A methionine lies at the centre of the site we are looking at, on a helix flanked by a short strand and several loops. It belongs to a bacterial winged helix-turn-helix domain-containing protein, and our binder is a nanobody. The structures are all predictions, and every effect comes from comparing computed interfaces, with nothing measured.

The target sequence is: RLQARWKDKPIALMPNEYRLLRYLMEQPGHVFSRGQLIAALGKNEQPIDERTVDAWVSRLRRALRDVGAGYPLRTVRSLGYVLDKP

The starting nanobody is: QVQLVESGGGLVQAGGSLRLSCAASGFTPSPTSMGWYRQAPGKEREFVAAIFWTLGVTYYADSVKGRFTISRDNAKNTVYLQMNSLKPEDTAVYYCAVDVGFYGLGGKKKTYWGQGTQVTVSS

Co-folded model of the target and the binder:
Amino acid sequence: RLQARWKDKPIALMPNEYRLLRYLMEQPGHVFSRGQLIAALGKNEQPIDERTVDAWVSRLRRALRDVGAGYPLRTVRSLGYVLDKP
Amino acid sequence: QVQLVESGGGLVQAGGSLRLSCAASGFTPSPTSMGWYRQAPGKEREFVAAIFWTLGVTYYADSVKGRFTISRDNAKNTVYLQMNSLKPEDTAVYYCAVDVGFYGLGGKKKTYWGQGTQVTVSS
Repeated sequence: RLQARWKDKPIALMPNEYRLLRYLMEQPGHVFSRGQLIAALGKNEQPIDERTVDAWVSRLRRALRDVGAGYPLRTVRSLGYVLDKP
Repeated sequence: QVQLVESGGGLVQAGGSLRLSCAASGFTPSPTSMGWYRQAPGKEREFVAAIFWTLGVTYYADSVKGRFTISRDNAKNTVYLQMNSLKPEDTAVYYCAVDVGFYGLGGKKKTYWGQGTQVTVSS
């Protein structure tokens, strides 16, 4: 089990949101479709759908904002989600 | 030419501290993350801590949280592992791990490993 932190502050995330964050940070600047995220994150768990991915993204955004990391996770209209390069 | 230079291992009494460092050079593209794994004799290599370049997010294994701190030098591809309140069960060879990113949808992550540095914690 892992704990994620930003500037030594814990990021309050559930396990699947940790997995999402790690996956996005491995390819910063890459726009992932919802289908790509389902395929990457759903294989090791119960089947998930686009609404589940959207919910994880929403919670991850809130957790990053709350810890002070700003708004690095963007929606690209009609395409999907991207974690910005710094 | 890719290089990983680890340092800072040694022998220390329980309750003591050590600081490991790992300097990475020659990576193109730059690392996406750097971190540490450890392996005790007769055991599988296990994750200790990592830091991601994108946001500076750090991850820790539960066994070390609150005692170990990973940090990076912003001017260099160098990470440090500050190990406090060391216990005999922390005895292991500690390996630096460097992950490089990939371009496009089809790229794959590549992990480079250091030679390892011995940490021995006596009771």

We number straight along each chain, without an antibody numbering scheme. The binder's CDR2 loop gathers F52, V57 and Y59 around that methionine, the target's M25. Binder residues T58, Y60 and D62 form backbone hydrogen bonds with target R5, Q3 and R1, while CDR3 lies beside target E26, Q27 and H30. Every replacement is in the binder, and each design is compared with the baseline, the best design so far.

We begin with L to V at position 55, Y to D at position 59 and L to V at position 105. L55 hydrogen-bonds through its backbone to target W6 and rests against P72 and L83. Y59 covers target L2, A4 and M25 and bonds to the backbone of Y18, and L105 touches target H30. This is a far poorer predicted binder, with no reliable placement on the target. Shrinking nonpolar side chains and putting a charge on a greasy surface could both contribute.

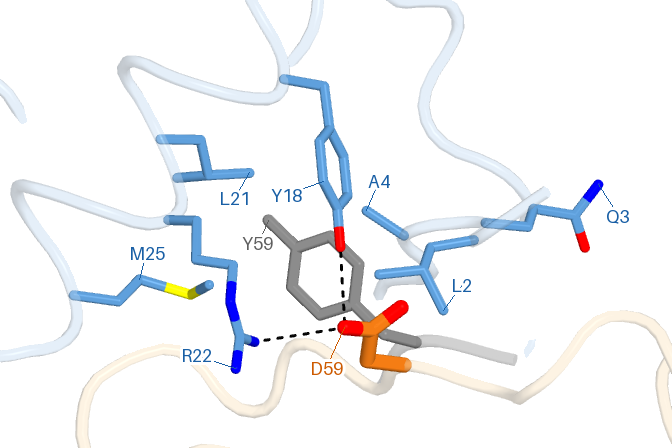
Y to D at position 59 near target L2, A4, Y18 and M25, with the old side chain gray, the new one orange and target residues blue. Only one of the repeated predictions is pictured each time, with dashes for its possible hydrogen bonds; the description keeps to bonds found in a majority of the models.

Next come Y to M at position 59, removing that same ring, and Y to L at position 103, a CDR3 residue with no lasting target contact. The calculation favors this design, and both replacements enter the baseline. M59 lies against target A4, L21 and R22, L103 grazes K85, and the binder's Y37 gains a hydrogen bond to R22. A flexible methionine may fit the space between strand and helix more easily, although we cannot divide the credit.

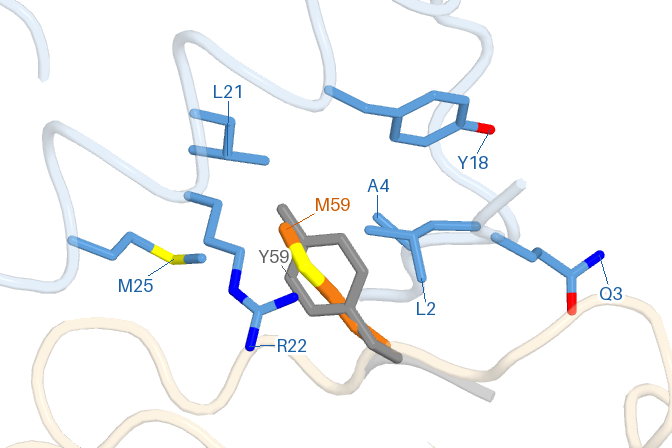
Y to M at position 59, with target L2, A4, L21, R22 and M25.

Now take F to M at position 52, L to I at position 55 and L to F at position 103. F52 leans on target R22 and M25, L55 meets W6 and P72, and L103 just reaches K85. The combination is predicted to be very harmful. No convincing complex emerges, so we have no new contacts to help us separate the three.

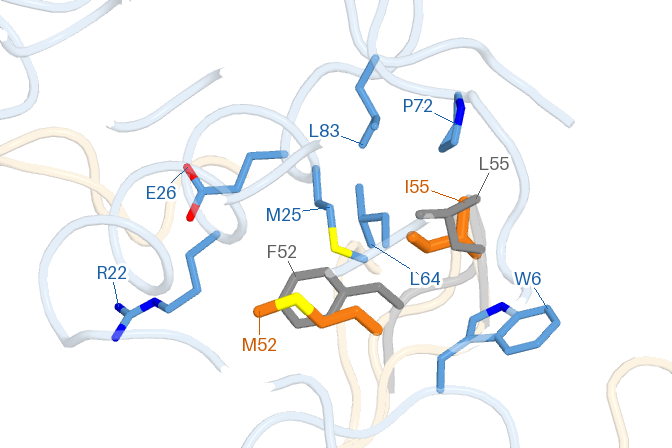
L to I at position 55 and F to M at position 52, with target W6, R22, M25 and P72.

What about L to I at position 55 alone, at that contact with target W6 and P72? It too is strongly disfavored, and again the binder finds no dependable position. Isoleucine has leucine's size but branches closer to the backbone, so shape seems to matter here. This replacement could account for the previous result by itself.

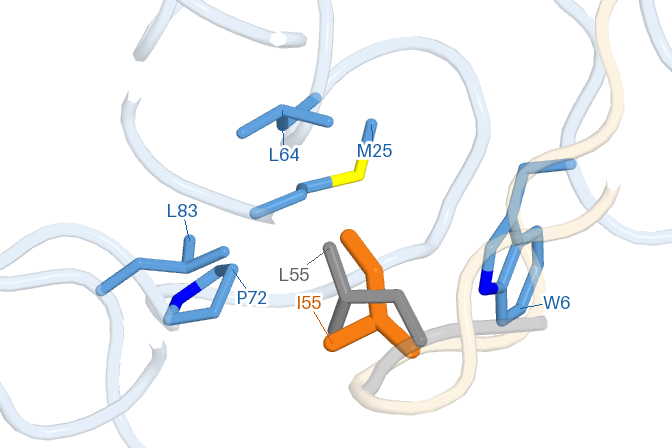
L to I at position 55, with target W6, P72 and L83.

The next design has T to Y at position 58, F to S at position 102 and L to Y at position 103. T58 pairs its backbone with target R5, F102 rests on Q27, and L103 brushes K85. We get a poorer predicted binder. Y58 keeps the backbone bond, S102 only skims target Q27, P28 and H30, and Y103 lies against K85 with a hydrogen bond. That added bond does not bring a net gain, and the contacts identify no clear cause.

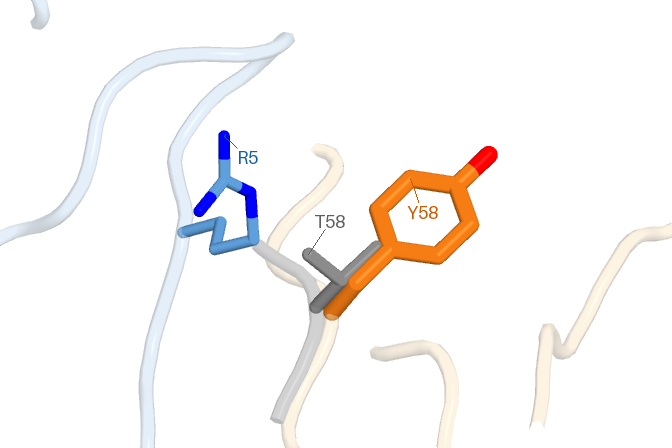
T to Y at position 58, beside target R5.

Consider L to N at position 55, F to W at position 102 and L to F at position 103. The outgoing residues meet target W6 and P72, Q27, and, faintly, K85, respectively. The calculation heavily disfavors this set and cannot settle on a binding arrangement. Polar asparagine is plausibly a poor match for the nonpolar spot by P72, though the larger CDR3 rings may add to the cost.

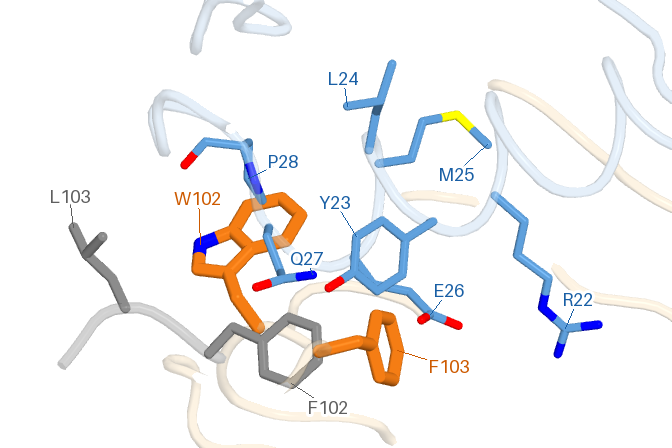
F to W at position 102 and L to F at position 103, laid onto the earlier design's pose, near target E26, Q27 and P28.

Within CDR2, we have F to L at position 52, T to L at position 54 and V to P at position 57. F52 contacts target R22 and M25, T54 contacts P28 and L83, and V57 contacts I11 and M25. Predicted binding is much poorer, with no trustworthy complex. Proline restricts the backbone and could disturb the neighbouring pairing with the target, but all three changes remain suspects.

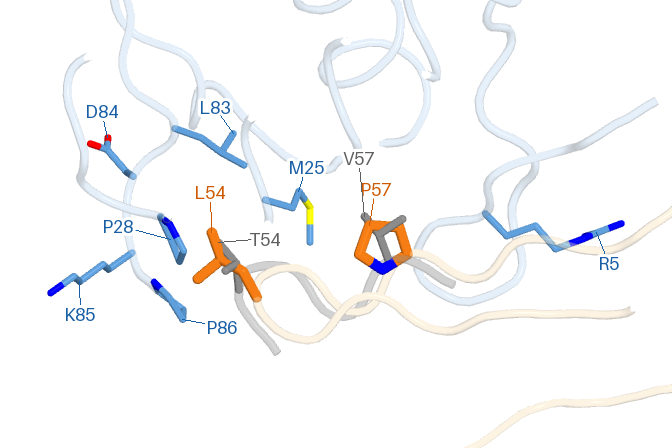
T to L at position 54 and V to P at position 57, with target R5, M25, P28 and L83.

Then come T to V at position 54, M to Y at position 59 and G to S at position 101. T54 sits against target P28 and L83, M59 against A4, L21 and R22, and G101 has no regular partner. Together they are predicted to be harmless, and the baseline stays. V54 adds target M25, and S101 brushes E26 and Q27. Y59 recovers its original contacts and also bonds to the backbone of R22, while binder Y37 loses its bond to that arginine. Gains and losses may be cancelling.

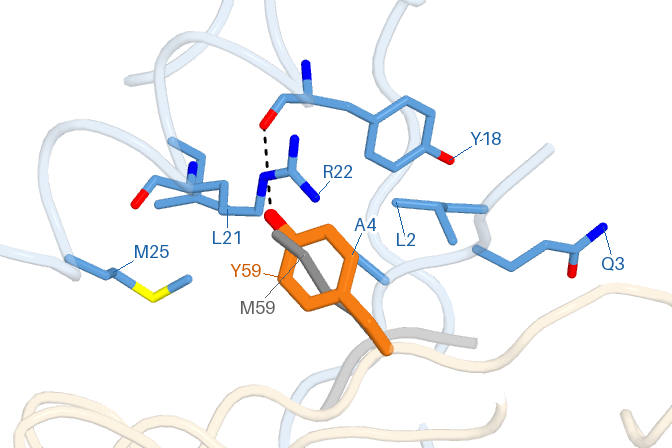
M to Y at position 59, with target L2, A4, Y18, R22 and M25.

We turn to G to M at position 56 and G to F at position 107, where the glycines lightly touch target R5 and Q27, respectively. This pair is disfavored by the calculation. M56 gains a backbone hydrogen bond with target K7 and F107 meets H30, while binder V57 loses target I11. Glycine allows bends that other residues resist, so the new contacts may come with loop strain.

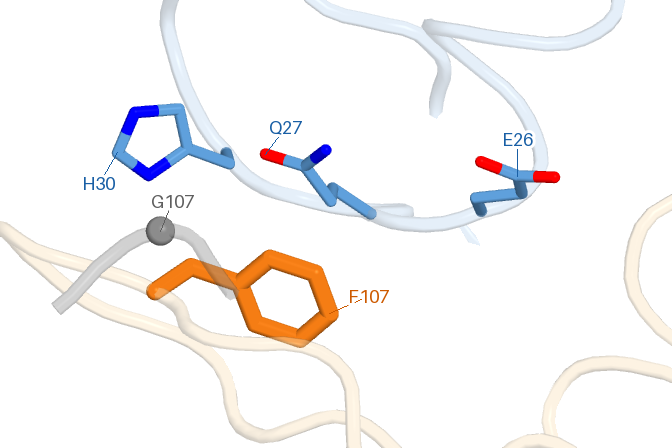
G to F at position 107, with the old binder laid onto the new pose, near target E26, Q27 and H30.

Here is F to A at position 102, removing the ring that lies on target Q27. Predicted binding is essentially unchanged, and we keep the baseline. A102 holds no lasting contact, and binder V57 again loses target I11. Apparently neither contact carries much weight.

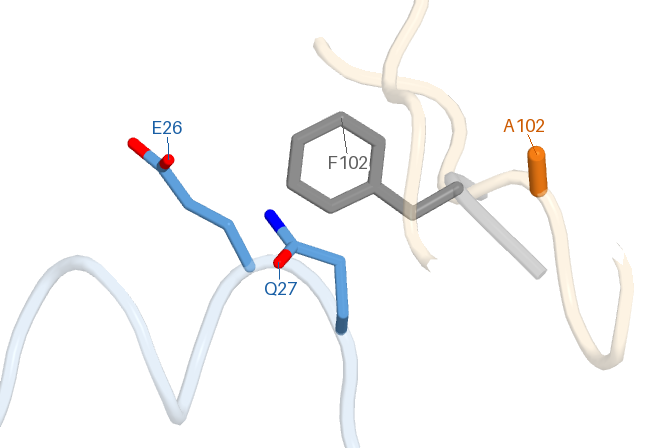
F to A at position 102, near target E26 and Q27.

Take L to S at position 55, beside target W6 and P72, with F to Y at position 102, beside Q27. The result is a much poorer predicted binder, which the calculation cannot place with any assurance. Since position 102 tolerates losing its ring, suspicion falls mainly on the small, polar serine standing in for leucine.

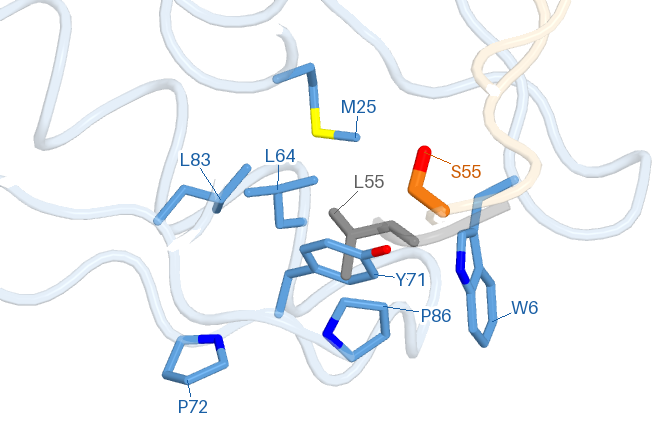
L to S at position 55, with target W6, P72 and L83.

Now we have G to Y at position 56 and L to I at position 103, where the old residues only graze target R5 and K85. These are predicted to be severely harmful, and no credible complex forms. Both designs that replace G56 fare worse, which suggests that this bend needs glycine, although neither changes it alone.

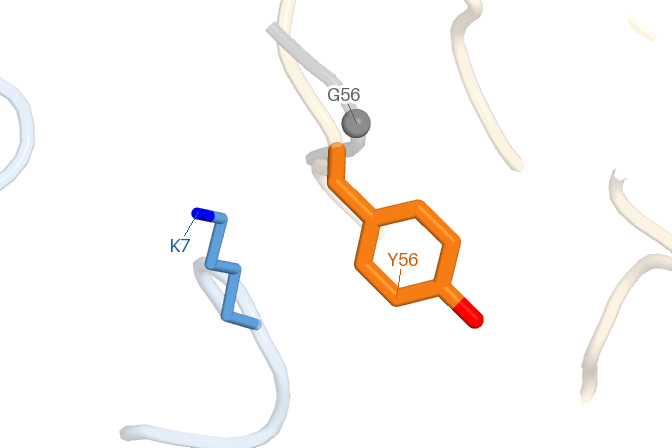
G to Y at position 56, near target K7.

T to V at position 54 returns by itself, at the contact with target P28 and L83. It gives a better predicted binder and joins the baseline. V54 keeps both neighbours and adds M25 and D84, while binder T32 gains a hydrogen bond to the backbone of target E26. Valine has threonine's shape with a methyl in place of the hydroxyl, which probably suits this largely nonpolar patch. Its earlier companions, Y59 and S101, may between them have masked the benefit.

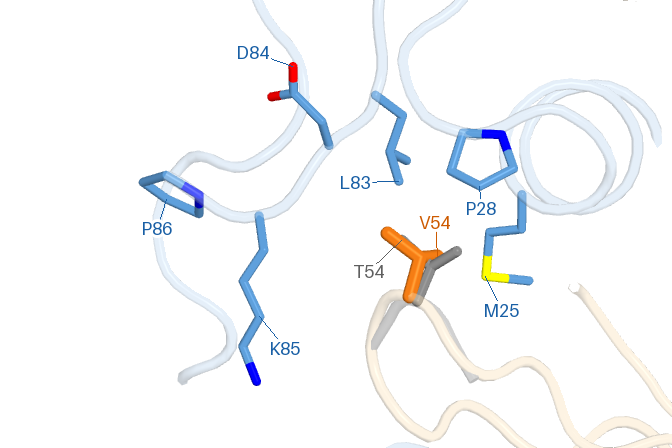
T to V at position 54, with target M25, P28, L83 and D84.

From there we try L to V at position 55 and V to I at position 57. In this baseline L55 meets target W6, P72 and L83, and V57 meets W6, I11 and M25. The calculation strongly disfavors the pair and offers no secure placement. Valine shares the early branching of the isoleucine we saw at position 55, so it may be enough to explain this, leaving the effect of I57 unknown.

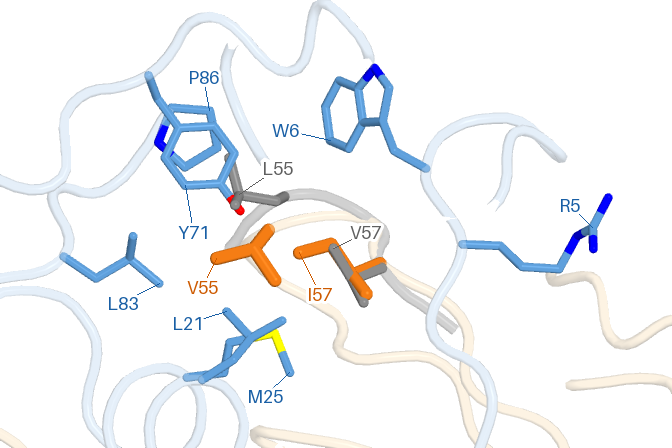
V to I at position 57 and L to V at position 55, with target W6, M25 and L83.

Next is G to L at position 101, where the glycine just brushes target E26. This replacement is predicted to be harmful. L101 reaches target Q27, binder M59 picks up M25, and binder V54 trades D84 for P86. Leucine may be ill suited to these polar surroundings, but the contacts give no firm explanation.

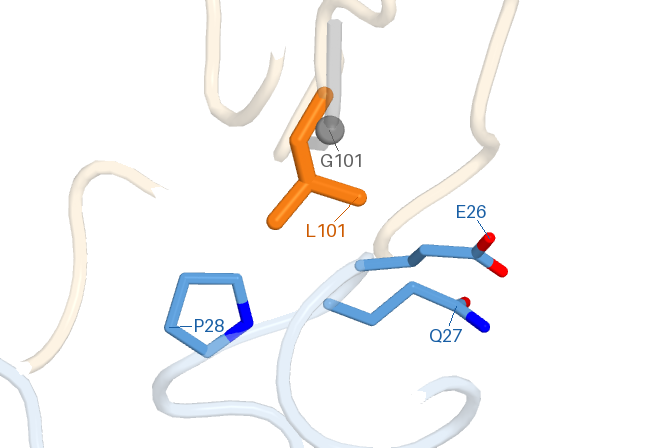
G to L at position 101, with target E26, Q27 and P28.

Staying in CDR3, we have D to W at position 99 and G to N at position 106. D99 sits near the like charge of target E26, and the backbone of G106 bonds to target H30. Predicted binding falls sharply. W99 lies against E26, N106 loses hold of H30, and the binder shifts. Its T32 lets go of target E26 and P28, its S33 takes up M25 and P28, and its Y37 switches from R22 to E26. The bulky ring or the lost glycine may outweigh any relief from repulsion.

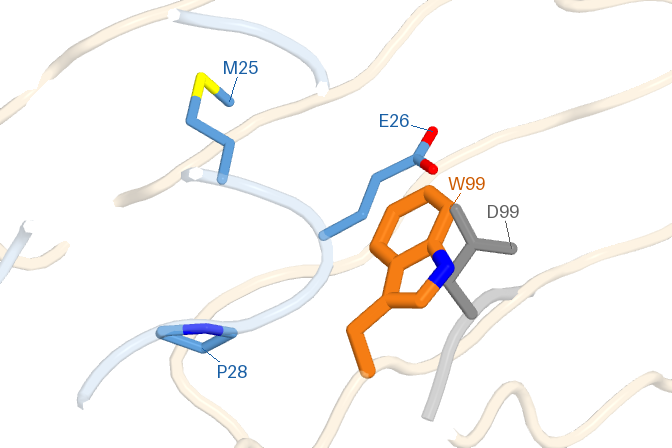
D to W at position 99, with target M25, E26 and P28.

Over in CDR1 is P to I at position 29, a residue with no persistent target contact. The calculation disfavors it. I29 makes no lasting contact either, and binder V54 loses target D84. The effect is presumably indirect, perhaps because proline helps set the loop's shape.

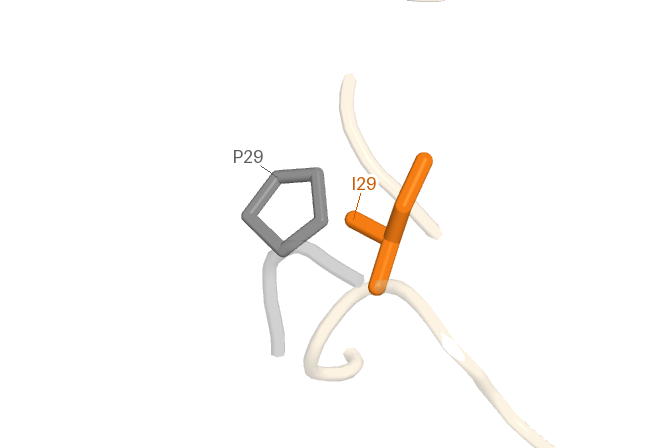
P to I at position 29, with no target residue close enough to be drawn.

Now combine F to Y at position 52, D to L at position 99 and G to H at position 101. F52 rests on target R22 and M25, D99 faces the negative charge of E26, and G101 grazes that same glutamate. This design is a better predicted binder, and all three replacements are kept. Y52 preserves the ring's contacts, L99 lies against E26, H101 meets Q27 and P28, and binder L103 reaches target H30. The binder's Y37 and F47 lose R22, and its K109 is less snug against E26 but keeps the salt bridge. Removing repulsion with a moderately sized side chain may help, as may a polar ring beside Q27, but no replacement is tested alone.

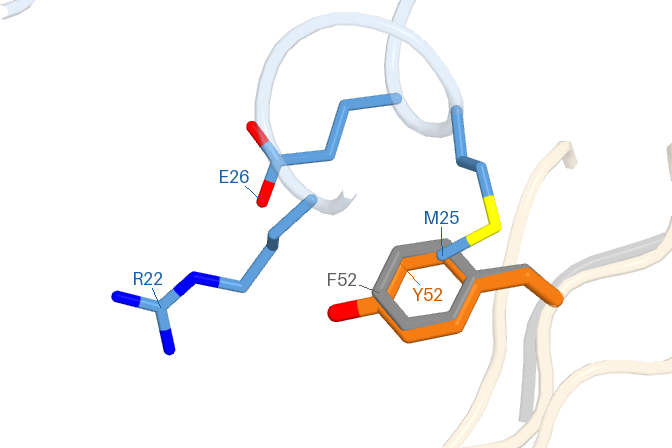
F to Y at position 52, with target R22, M25 and E26.

That is the best design overall, a far better predicted binder than the start, with a confidently modelled interface. It carries Y52, V54, M59, L99, H101 and L103.

Its sequence is: QVQLVESGGGLVQAGGSLRLSCAASGFTPSPTSMGWYRQAPGKEREFVAAIYWVLGVTMYADSVKGRFTISRDNAKNTVYLQMNSLKPEDTAVYYCAVLVHFLGLGGKKKTYWGQGTQVTVSS

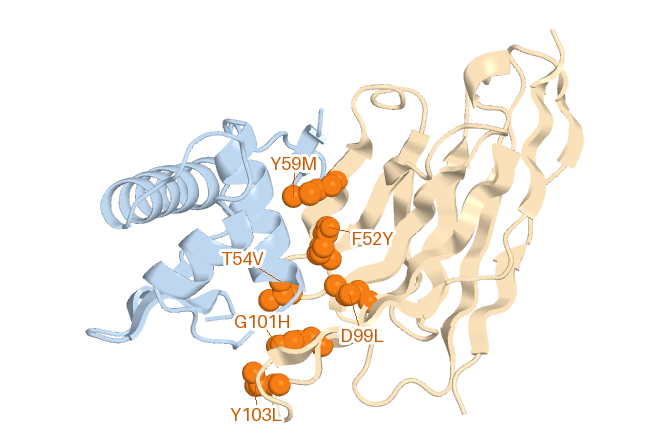
The whole final complex, with the target pale blue, the binder pale orange and side chains that differ from the start as orange spheres.

So what does this target want? The predictions favor a closely fitted, nonpolar CDR2 around its M25, P28, P72 and L83. The clearest evidence is for leucine at binder position 55 and valine at 54. The best design completes that surface with an aromatic ring at 52, valine at 57 and methionine at 59, while positions 58, 60 and 62 pair their backbones with target R5, Q3 and R1.

Around target E26 and Q27, the predictions favor leucine at 99 and histidine at 101, as part of a combination, alongside the salt bridge from binder K109. Position 102 can do without its ring. They argue against early-branching or polar residues at 55, leucine at 101 and isoleucine in place of P29, and, less certainly, against great bulk at 99 or giving up the binder's glycines at 56, 106 and 107.